Variants of a nanobody against TsgA13

The target is the putative ABC transporter glucose-binding protein TsgA13 from Haloferax volcanii.

Target sequence: TGGDTGDTDDTEASETTASEGTTSGTTTGDVETTDGGGPSEGETVNAAWVYISEIGDLGWSWAHDQARQAVDEQYDWLETEYTEAVAPSDSERVFEQYAQGDVDVIFGTTFGYQDPMYAVAEDYPDTVFEHATGYRTRENMGRYMGRIYEPRYLAGQATGMVTENNTIGYVAAFPIPEVVRSINAMALGARSVNPEATFKVRWVNAWFDPPTAREAANALIDEGCDVIAQEQDSPAAVRAASDAGVWTSGYNAPMGQFGGENYLISPIWDWTEFYGPTLESLHEGSWEADAFWGGMETGVPMLDEWGPNVSQEVKDQVAATEEQILNDELDVWAGSAFEGESDEFLFQEMSSFVEGVEGEVPS

Starting nanobody, numbered sequentially along the chain: EVQLVESGGGLVQPGGSLRLSCAASGTIFRSGRMYWVRQAPGKGLEWVSEISTGGSVTKYADSVEGRFTISRDNAKNTLYLQMNSLRPEDTAVYYCAKGKTFYNGGSGDFDSRGQGTLVTVSS

Here is the predicted structure of the unmutated complex.
């Protein structure tokens, strides 16, 4: 998940994000007689977004704000507002200010907002809260995230097909299950088409640190990686790869303009596919707290457009595999150490690399 | 490059139904919002409906809301328009169109359009 500065993020060498934050539709106590939060059926919905970073960064917060703008234009009954660059330590105050006003739903878009939002939601039961990347819920507080590892697997296939050195670099954020899951899925994808592909990982220990991400990308290139992938809230690693003439796959946002002639494709987010239905349910009076965990079938995690020099062979391979994912015919984890693991495990507990990723996840 | 091919048009009586399809190739179908537009004889283009990249958000012109349903199947690269309770004023050539991944502007801003399929509603 992007957009988090990492300063206050509970990087999860220390703690899983939510061992108890089970995602399967546990909405017990849904009370049709109480708004639980949100407006009466058919009324204007006032919605606020709280972002960890500035919306112009082409990262995590940018992707969420693109969806806010889209729903704002889509629905005549919707009023939106936002506050950007809100550190987790300030977020309780921002959530309270919105909840005290006429805001019906508050979207908190980073992991570090977990405890502040959870606390405020108890005090404002008539306001709806939705928390991206979190593991806790209340009757008036849902959570949401997407299975980005599905398009990661697909981008992984592209990396496996284009590498000549069989060595792919990954500029990573934090050694937490979310990031480990993405690395593993990309490696499994690459190795599904190229069993000799290997991955080298460098940890930035931040979601957003363009100078360090660029330095990590360059170090991986110096180590022989001829493809650079990344999980950062900026295009810095993609730019570094482009400057070096190395194939590259970005994250969060379409990055063709930064990857140039060696751009492959990027896993990206379209949060409209979550925000639209959620806001409609509030408008209709049917909203219930839930643990959304959507794959490519929802459209939330997706791929952008191919780079200009990607071969038809790569495009055809990825398209065939994408069709299998969309038809629920491919388990990304099949044949790996994680085959058969629950969604809860995948979300909260994955802490080791699959075959083909060099080294071990730092503790 | 991008090819959008509409089908399913025809002659139908008022009150009837038709289902239009649009098959896409030469593009990443799931990457763009999709649209139906129509052109009645002697008239300009009229926006009919749009659907988000994953299909969860839809919008309709007032003249068709409640009667038409837009949908998409990203696994099959196909856009659909289910048209019910058809009226003579729905007579038009119907075009599918593809826009950008994110909605960043006015209605009807799209990158490509098909050749169209004719729907005639007449007794």
């Amino acid at each position: 998940t992007g957009g988090d500065t990492g300063d206050t993020d509970d990087t999860e060498a220390s703690e899983t994000t939510a061992s108890e934050g089970t995602t399967s539709g546990t909405t017990t106590g849904d009370v049709e007689t109480t708004d639980g939060g949100g407006p009466s059926e058919g009324e204007t919905v006032n919605a606020a977004w709280v972002y960890i970073s500035e919306i112009g960064d082409l990262g995590w917060s940018w992707a969420h704000d693109q969806a806010r703008q889209a729903v704002d234009e889509q629905y005549d009954w919707l009023e939106t507002e936002y506050t950007e660059a809100v550190a987790p330590s300030d977020s309780e105050r921002v959530f309270e200010q919105y909840a005290q006003g006429d805001v019906d739903v508050i979207f908190g878009t980073t992991f570090g907002y977990q405890d502040p939002m959870y606390a405020v939601a108890e005090d404002y039961p008539d306001t709806v809260f939705e928390h991206a990347t979190g593991y806790r819920t209340r009757e008036n507080m849902g959570r949401y995230m997407g299975r980005i590892y599905e398009p990661r697997y697909l981008a992984g296939q592209a990396t496996g097909m284009v590498t000549e050195n069989n060595t792919i670099g990954y500029v990573a954020a934090f050694p937490i299950p979310e990031v480990v899951r993405s690395i593993n899925a990309m490696a499994l994808g690459a190795r599904s088409v190229n069993p000799e592909a290997t991955f080298k990982v460098r940890w930035v220990n931040a979601w957003f640190d363009p100078p360090t991400a660029r330095e990590a990308a360059n170090a991986l290139i110096d180590e022989g990686c001829d493809v650079i992938a990344q999980e950062q809230d900026s295009p810095a690693a993609v730019r570094a790869a482009s400057d070096a003439g190395v194939w590259t796959s970005g994250y969060n946002a379409p990055m063709g303009q930064f990857g140039g002639e060696n751009y492959l494709i990027s896993p990206i987010w379209d949060w409209t596919e979550f925000y639209g239905p959620t806001l409609e349910s509030l408008h209709e009076g049917s909203w219930e707290a839930d643990a959304f965990w959507g794959g490519m079938e929802t459209g939330v995690p997706m791929l952008d457009e191919w780079g200009p020099n990607v071969s038809q062979e790569v495009k055809d391979q990825v398209a065939a595999t994408e069709e299998q994912i969309l038809n629920d015919e491919l388990d990304v984890w099949a044949g790996s150490a994680f085959e058969g693991e629950s969604d809860e495990f995948l979300f909260q507990e994955m802490s080791s690399f699959v075959e083909g990723v060099e080294g071990e996840v730092p503790s | 490059e991008v090819q959008l091919v509409e089908s399913g048009g025809g002659l139908v009586q008022p009150g009837g139904s038709l289902r239009l399809s649009c098959a896409a190739s030469g593009t990443i179908f799931r990457s763009g919002r999709m649209y139906w537009v129509r052109q009645a004889p002697g008239k300009g283009l009229e926006w009919v409906s749009e659907i988000s990249t994953g299909g969860s958000v839809t919008k309709y012109a007032d003249s068709v809301e409640g009667r038409f349903t837009i949908s998409r199947d990203n696994a099959k690269n196909t856009l659909y328009l289910q048209m019910n309770s058809l009226r003579p004023e729905d007579t038009a050539v119907y075009y599918c169109a593809k826009g950008k991944t994110f909605y960043n502007g006015g209605s009807g801003d799209f990158d490509s359009r098909g050749q169209g399929t004719l729907v005639t509603v007449s007794s």

All structures and binding outcomes here are computed predictions, not laboratory measurements.

1. The first mutant carries Phe102Ser+Tyr103Trp in CDR3. Its predicted affinity is lower than that of the start, which remains the working design. Phe102 lies against target Trp62, Gln66, Pro254 and Asp270, while Tyr103 only grazes target Glu73. The mutant cannot be placed reliably, perhaps because serine leaves the ring's space empty, though either change could be responsible.

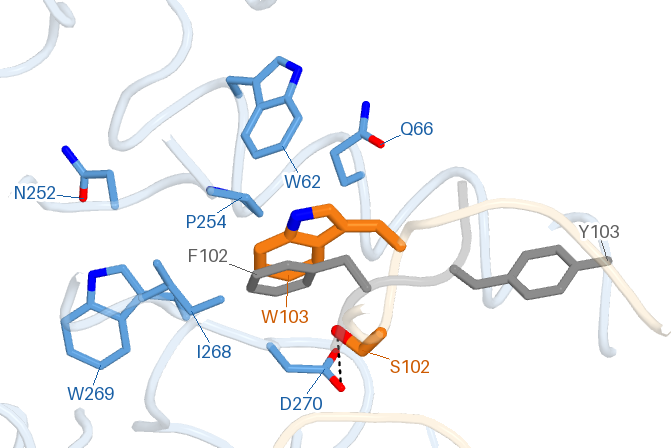
Phe102Ser+Tyr103Trp near target Trp62, Gln66 and Asp270, with the old binder overlaid on the new pose, old side chains gray, new ones orange and target residues blue. Each close-up shows one of several predicted models, with close polar atoms joined by dashes; the text counts only contacts that most of the models share.

2. With Gly54Thr+Phe102Met, the binder is predicted to hold the target less avidly, so the pair is dropped. Gly54 in CDR2 hydrogen-bonds through its backbone to target Glu273, and no dependable pose shows what the replacements do. Threonine may strain a turn suited to glycine, and methionine lacks the flat face of Phe102.

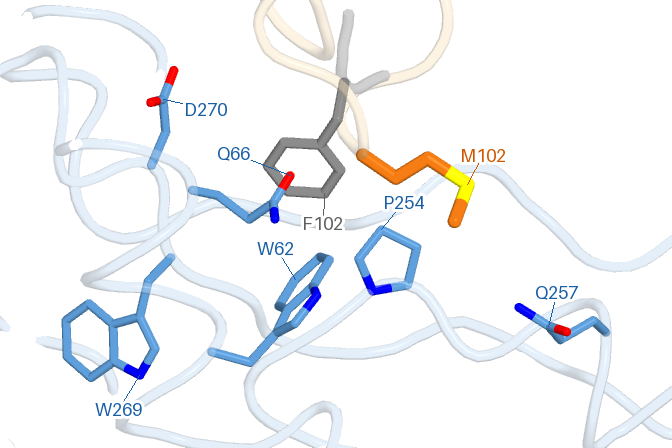
Phe102Met beside target Trp62, Gln66, Pro254 and Asp270.

3. As for Phe102Trp+Gly105Trp, the modelled binding is tighter, and this becomes the working design. Trp102 keeps target Gln66 and Asp270 but trades Trp62 and Pro254 for Ala67, Trp269 and Met302. Where Gly105 hardly reached target Glu73, Trp105 covers helical Ala70, Glu73 and Gln74, hydrogen-bonding to the last. Binder Tyr103 picks up target Trp62, while binder Ile28 and Val57 lose target Glu305 and Thr272, respectively. Broader aromatic packing probably explains the gain, but neither tryptophan is tested alone.

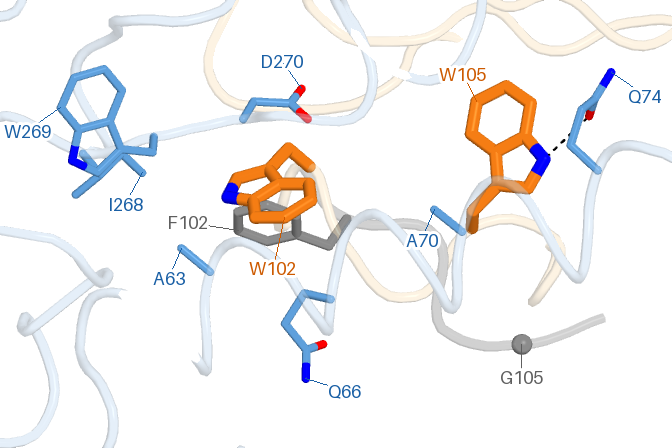
Phe102Trp+Gly105Trp with target Gln66, Ala70, Gln74, Trp269 and Asp270.

4. Predicted binding with Arg30Lys worsens sharply, so arginine stays. In CDR1, Arg30 rests against target Leu303 and Glu322 and forms a salt bridge with the latter. Lysine keeps the charge, yet the mutant has no trustworthy pose, suggesting that arginine's reach or flat guanidinium group matters.

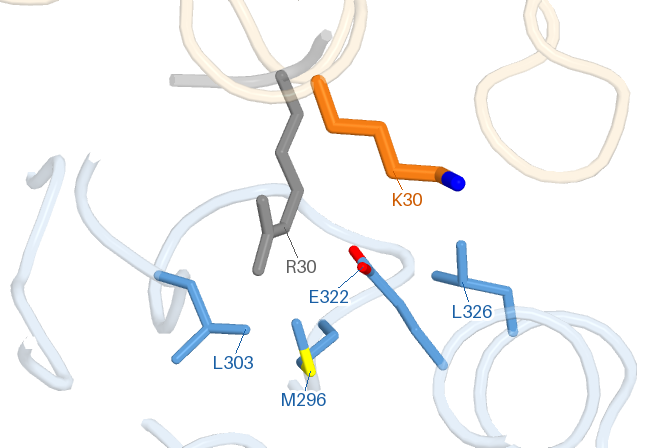
Arg30Lys near target Leu303, Glu322 and Leu326.

5. Arg30Ile is expected to be highly detrimental to binding relative to the working design, and is set aside. Isoleucine might suit target Leu303, but it is short and cannot form the salt bridge to target Glu322. The binder's placement again becomes uncertain, so hydrophobicity seems no better a substitute than charge alone.

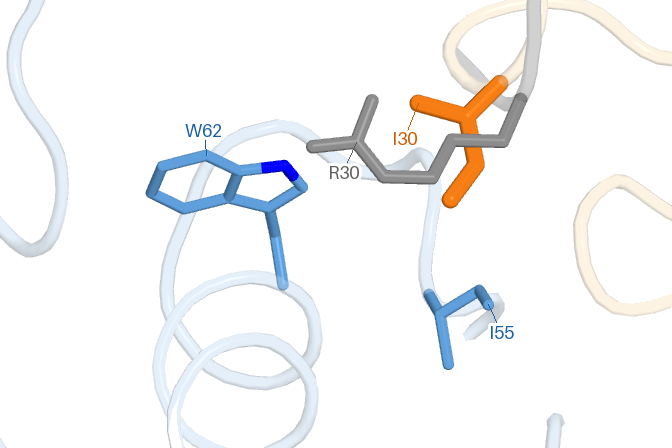
Arg30Ile, with the old binder overlaid on the new pose, near target Ile55 and Trp62.

6. The Ser31Ala+Trp105Gly mutant's computed affinity is far lower than that of the working design, which stands. Alanine lacks the hydroxyl with which Ser31 hydrogen-bonds to target Glu305, and glycine removes the ring covering target Ala70, Glu73 and Gln74. No convincing pose emerges, and the cost cannot be divided between the changes.

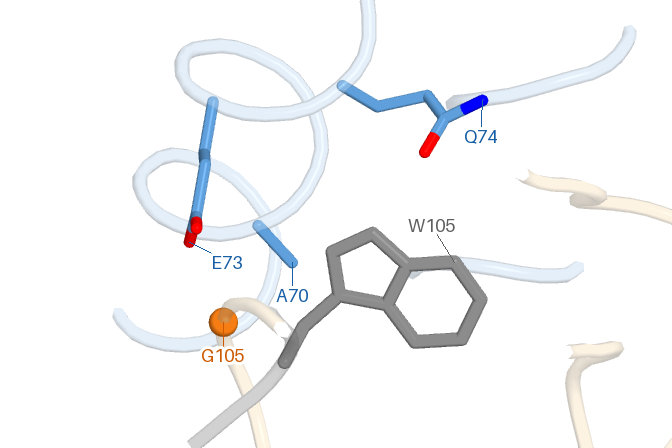
Trp105Gly beside target Ala70, Glu73 and Gln74.

7. With Ser31Glu, the binder may well bind far less avidly, according to the prediction, and serine is retained. The change puts a longer, negative side chain where serine touches target Glu305. Charge repulsion or crowding is plausible, although the pose is too uncertain to show either.

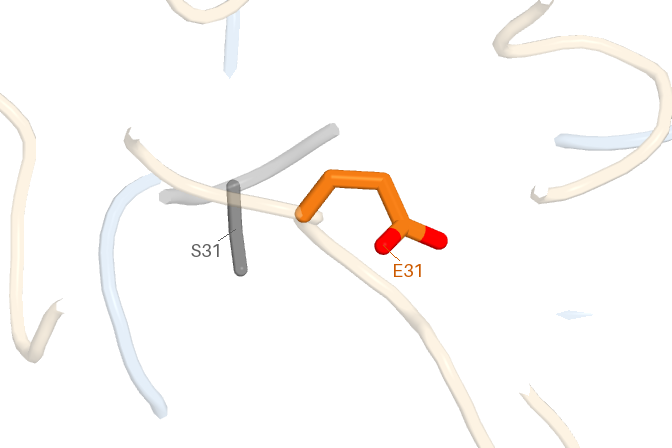
Ser31Glu, with the old binder overlaid on the new pose and no target residue close enough to draw.

8. For Ile28Arg, the modelled binding is much tighter, and the change joins the working design. Ile28 touches only target Trp306. Arginine keeps that contact, lies along target Leu303 and Glu305, hydrogen-bonds to the backbone of Asp304 and forms a salt bridge with Glu322. Its own backbone also bonds to target Glu305. A long, positive side chain apparently suits this acidic patch enough to outweigh losses elsewhere: binder Thr53 and Ser56 give up some hydrogen bonding to target Glu273, and binder Trp102 leaves target Met302.

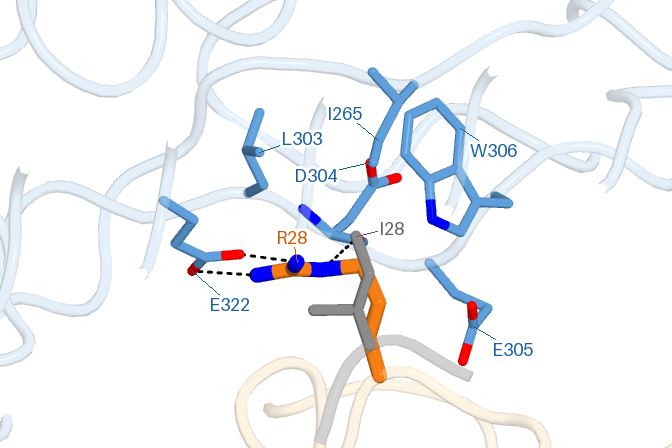
Ile28Arg among target Leu303, Asp304, Glu305, Trp306 and Glu322.

9. Computed binding with Ser31Tyr worsens greatly, and the change is discarded. Ser31 now sits against target Asp304 and Glu305, whereas the mutant finds no well-defined placement. Since neutral tyrosine and charged glutamate both fare badly, limited room is a likelier shared cause than charge.

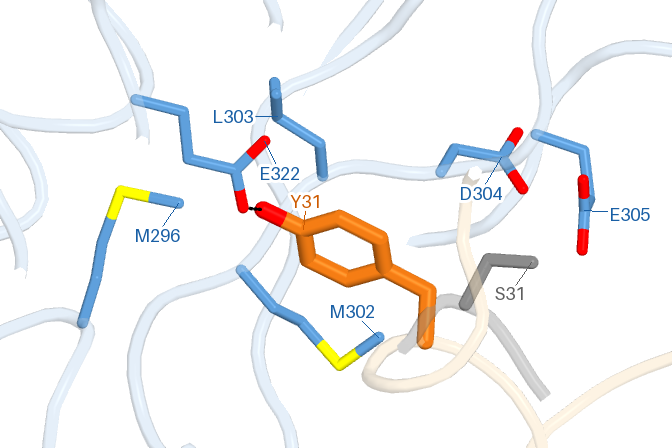
Ser31Tyr near target Leu303, Asp304 and Glu305.

10. Gly32Val+Thr53Arg is predicted to be detrimental to binding, leaving the working design unchanged. Gly32 has no steady partner, while valine reaches target Glu305. Arg53 replaces threonine's hydrogen bond to target Asp270 with a salt bridge and touches Met302. Binder Ser31, Arg33 and Val57 also gain contacts. However, binder Ser52 and Gly54 lose hydrogen bonds to target Glu273, and binder Arg28 loses its backbone bond to target Glu305. These losses may outweigh the additions.

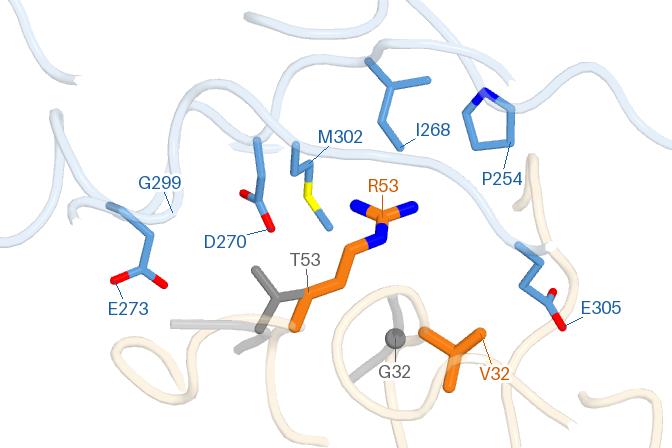
Gly32Val+Thr53Arg with target Asp270, Glu273, Met302 and Glu305.

11. The Thr27Lys+Gly32Gln mutant's predicted affinity is far below that of the working design, and neither change is kept. Thr27 hydrogen-bonds to target Glu305, and Gly32 makes no lasting contact. Lysine would seem a natural partner for this acidic region, but the mutant cannot be positioned with confidence, and the contacts leave the result unexplained.

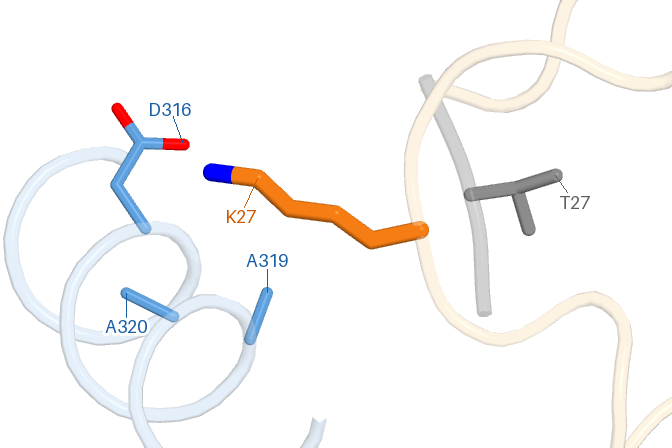
Thr27Lys, with the old binder overlaid on the new pose, near target Asp316, Ala319 and Ala320.

12. With Thr27Phe+Gly32Tyr, the binder is expected to bind more avidly, and both changes enter the working design. Phe27 gives up threonine's hydrogen bond and merely brushes target Glu305, but Tyr32 now leans on that glutamate and hydrogen-bonds to it. Binder Ser31 leaves target Glu305 and bonds to the backbone of Leu303. In CDR3, Trp105 gains contact with target Glu73 and Trp102 loses target Trp269. The contacts point toward tyrosine as the contributor, though no mutant isolates it.

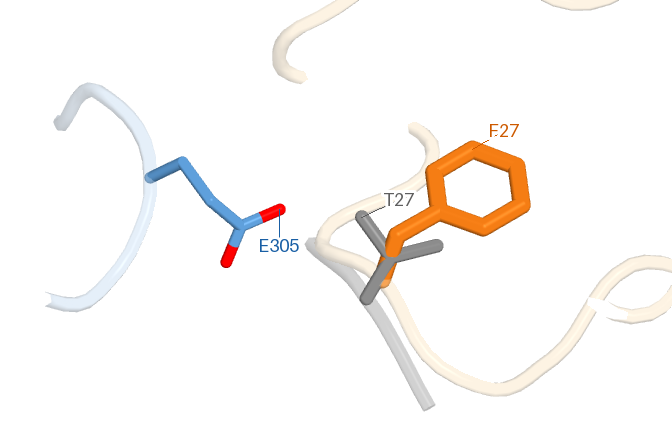
Thr27Phe beside target Glu305.

13. In the case of Ser31Asn+Val57Ser, the modelled binding is much looser, and the pair is rejected. Asn31 keeps the bond to the backbone of target Leu303 but touches Met302 instead of Asp304. Ser57 retains valine's contact with target Gln74 and loses Thr272. The pose shifts: binder Arg28 loses target Asp304 and Trp306, and binder Ser52 loses target Glu273. New interactions, including a salt bridge from binder Arg19 to target Glu12, apparently do not compensate.

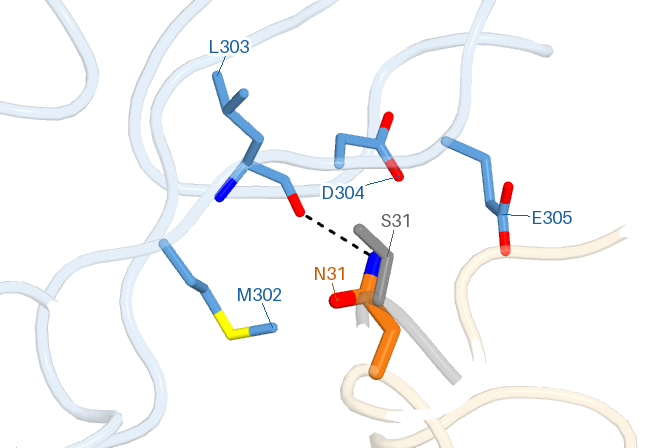
Ser31Asn, from the mutant with Val57Ser, near target Met302, Leu303, Asp304 and Glu305.

14. Predicted binding with Ser31Asn+Lys59Leu worsens steeply, so the working design stays. Lys59 touches target Gln74 and engages Glu73 through a salt bridge and a bond to its backbone, polar interactions that leucine's side chain cannot make. The mutant's pose is unreliable. Asn31 may also crowd the site that serine occupies by target Leu303 and Asp304, but it is never tested alone.

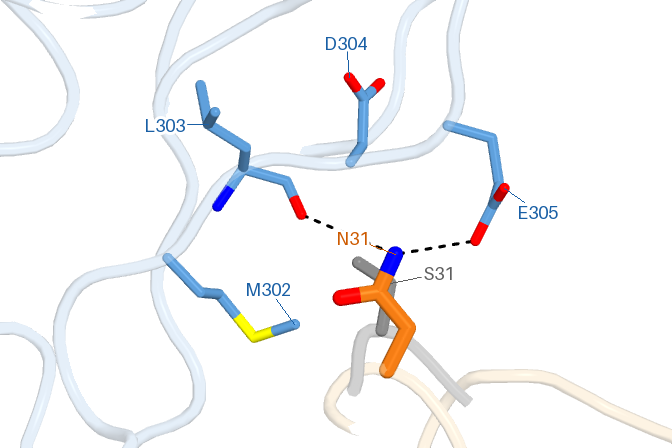
Ser31Asn, from the mutant with Lys59Leu, near target Met302, Leu303, Asp304 and Glu305.

The best design overall is mutant 12, carrying Thr27Phe+Ile28Arg+Gly32Tyr+Phe102Trp+Gly105Trp. It is predicted to bind far better than the start, with moderate confidence in the modelled interface.

Final sequence: EVQLVESGGGLVQPGGSLRLSCAASGFRFRSYRMYWVRQAPGKGLEWVSEISTGGSVTKYADSVEGRFTISRDNAKNTLYLQMNSLRPEDTAVYYCAKGKTWYNWGSGDFDSRGQGTLVTVSS

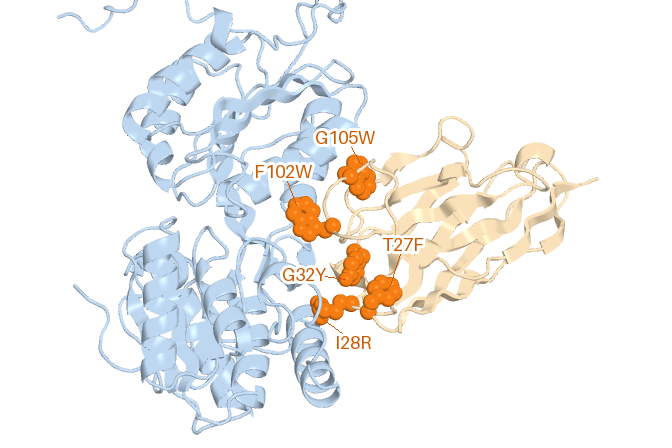
The whole final complex, with the target pale blue, the binder pale orange and side chains that differ from the start as orange spheres.

Against this acidic target, the predictions favor arginine at binder positions 28 and 30, both pairing with target Glu322, with Arg28 also following the target loop from Leu303 to Trp306. They favor a small serine at 31 and a hydrogen-bonding tyrosine at 32, the latter accompanied by Phe27.

In CDR2, they favor keeping small residues at 52, 53, 54 and 56 to hydrogen-bond with target Glu273, along with Val57, Thr58 and Lys59 around target Gln74. In CDR3, they favor large aromatics at 102, 103 and 105, covering the target helix from Trp62 to Gln74.

They disfavor lysine or isoleucine at binder position 30 and larger side chains at 31. On the evidence of paired changes, they also disfavor removing CDR3 rings or adding positive charge indiscriminately, as at 27 and 53.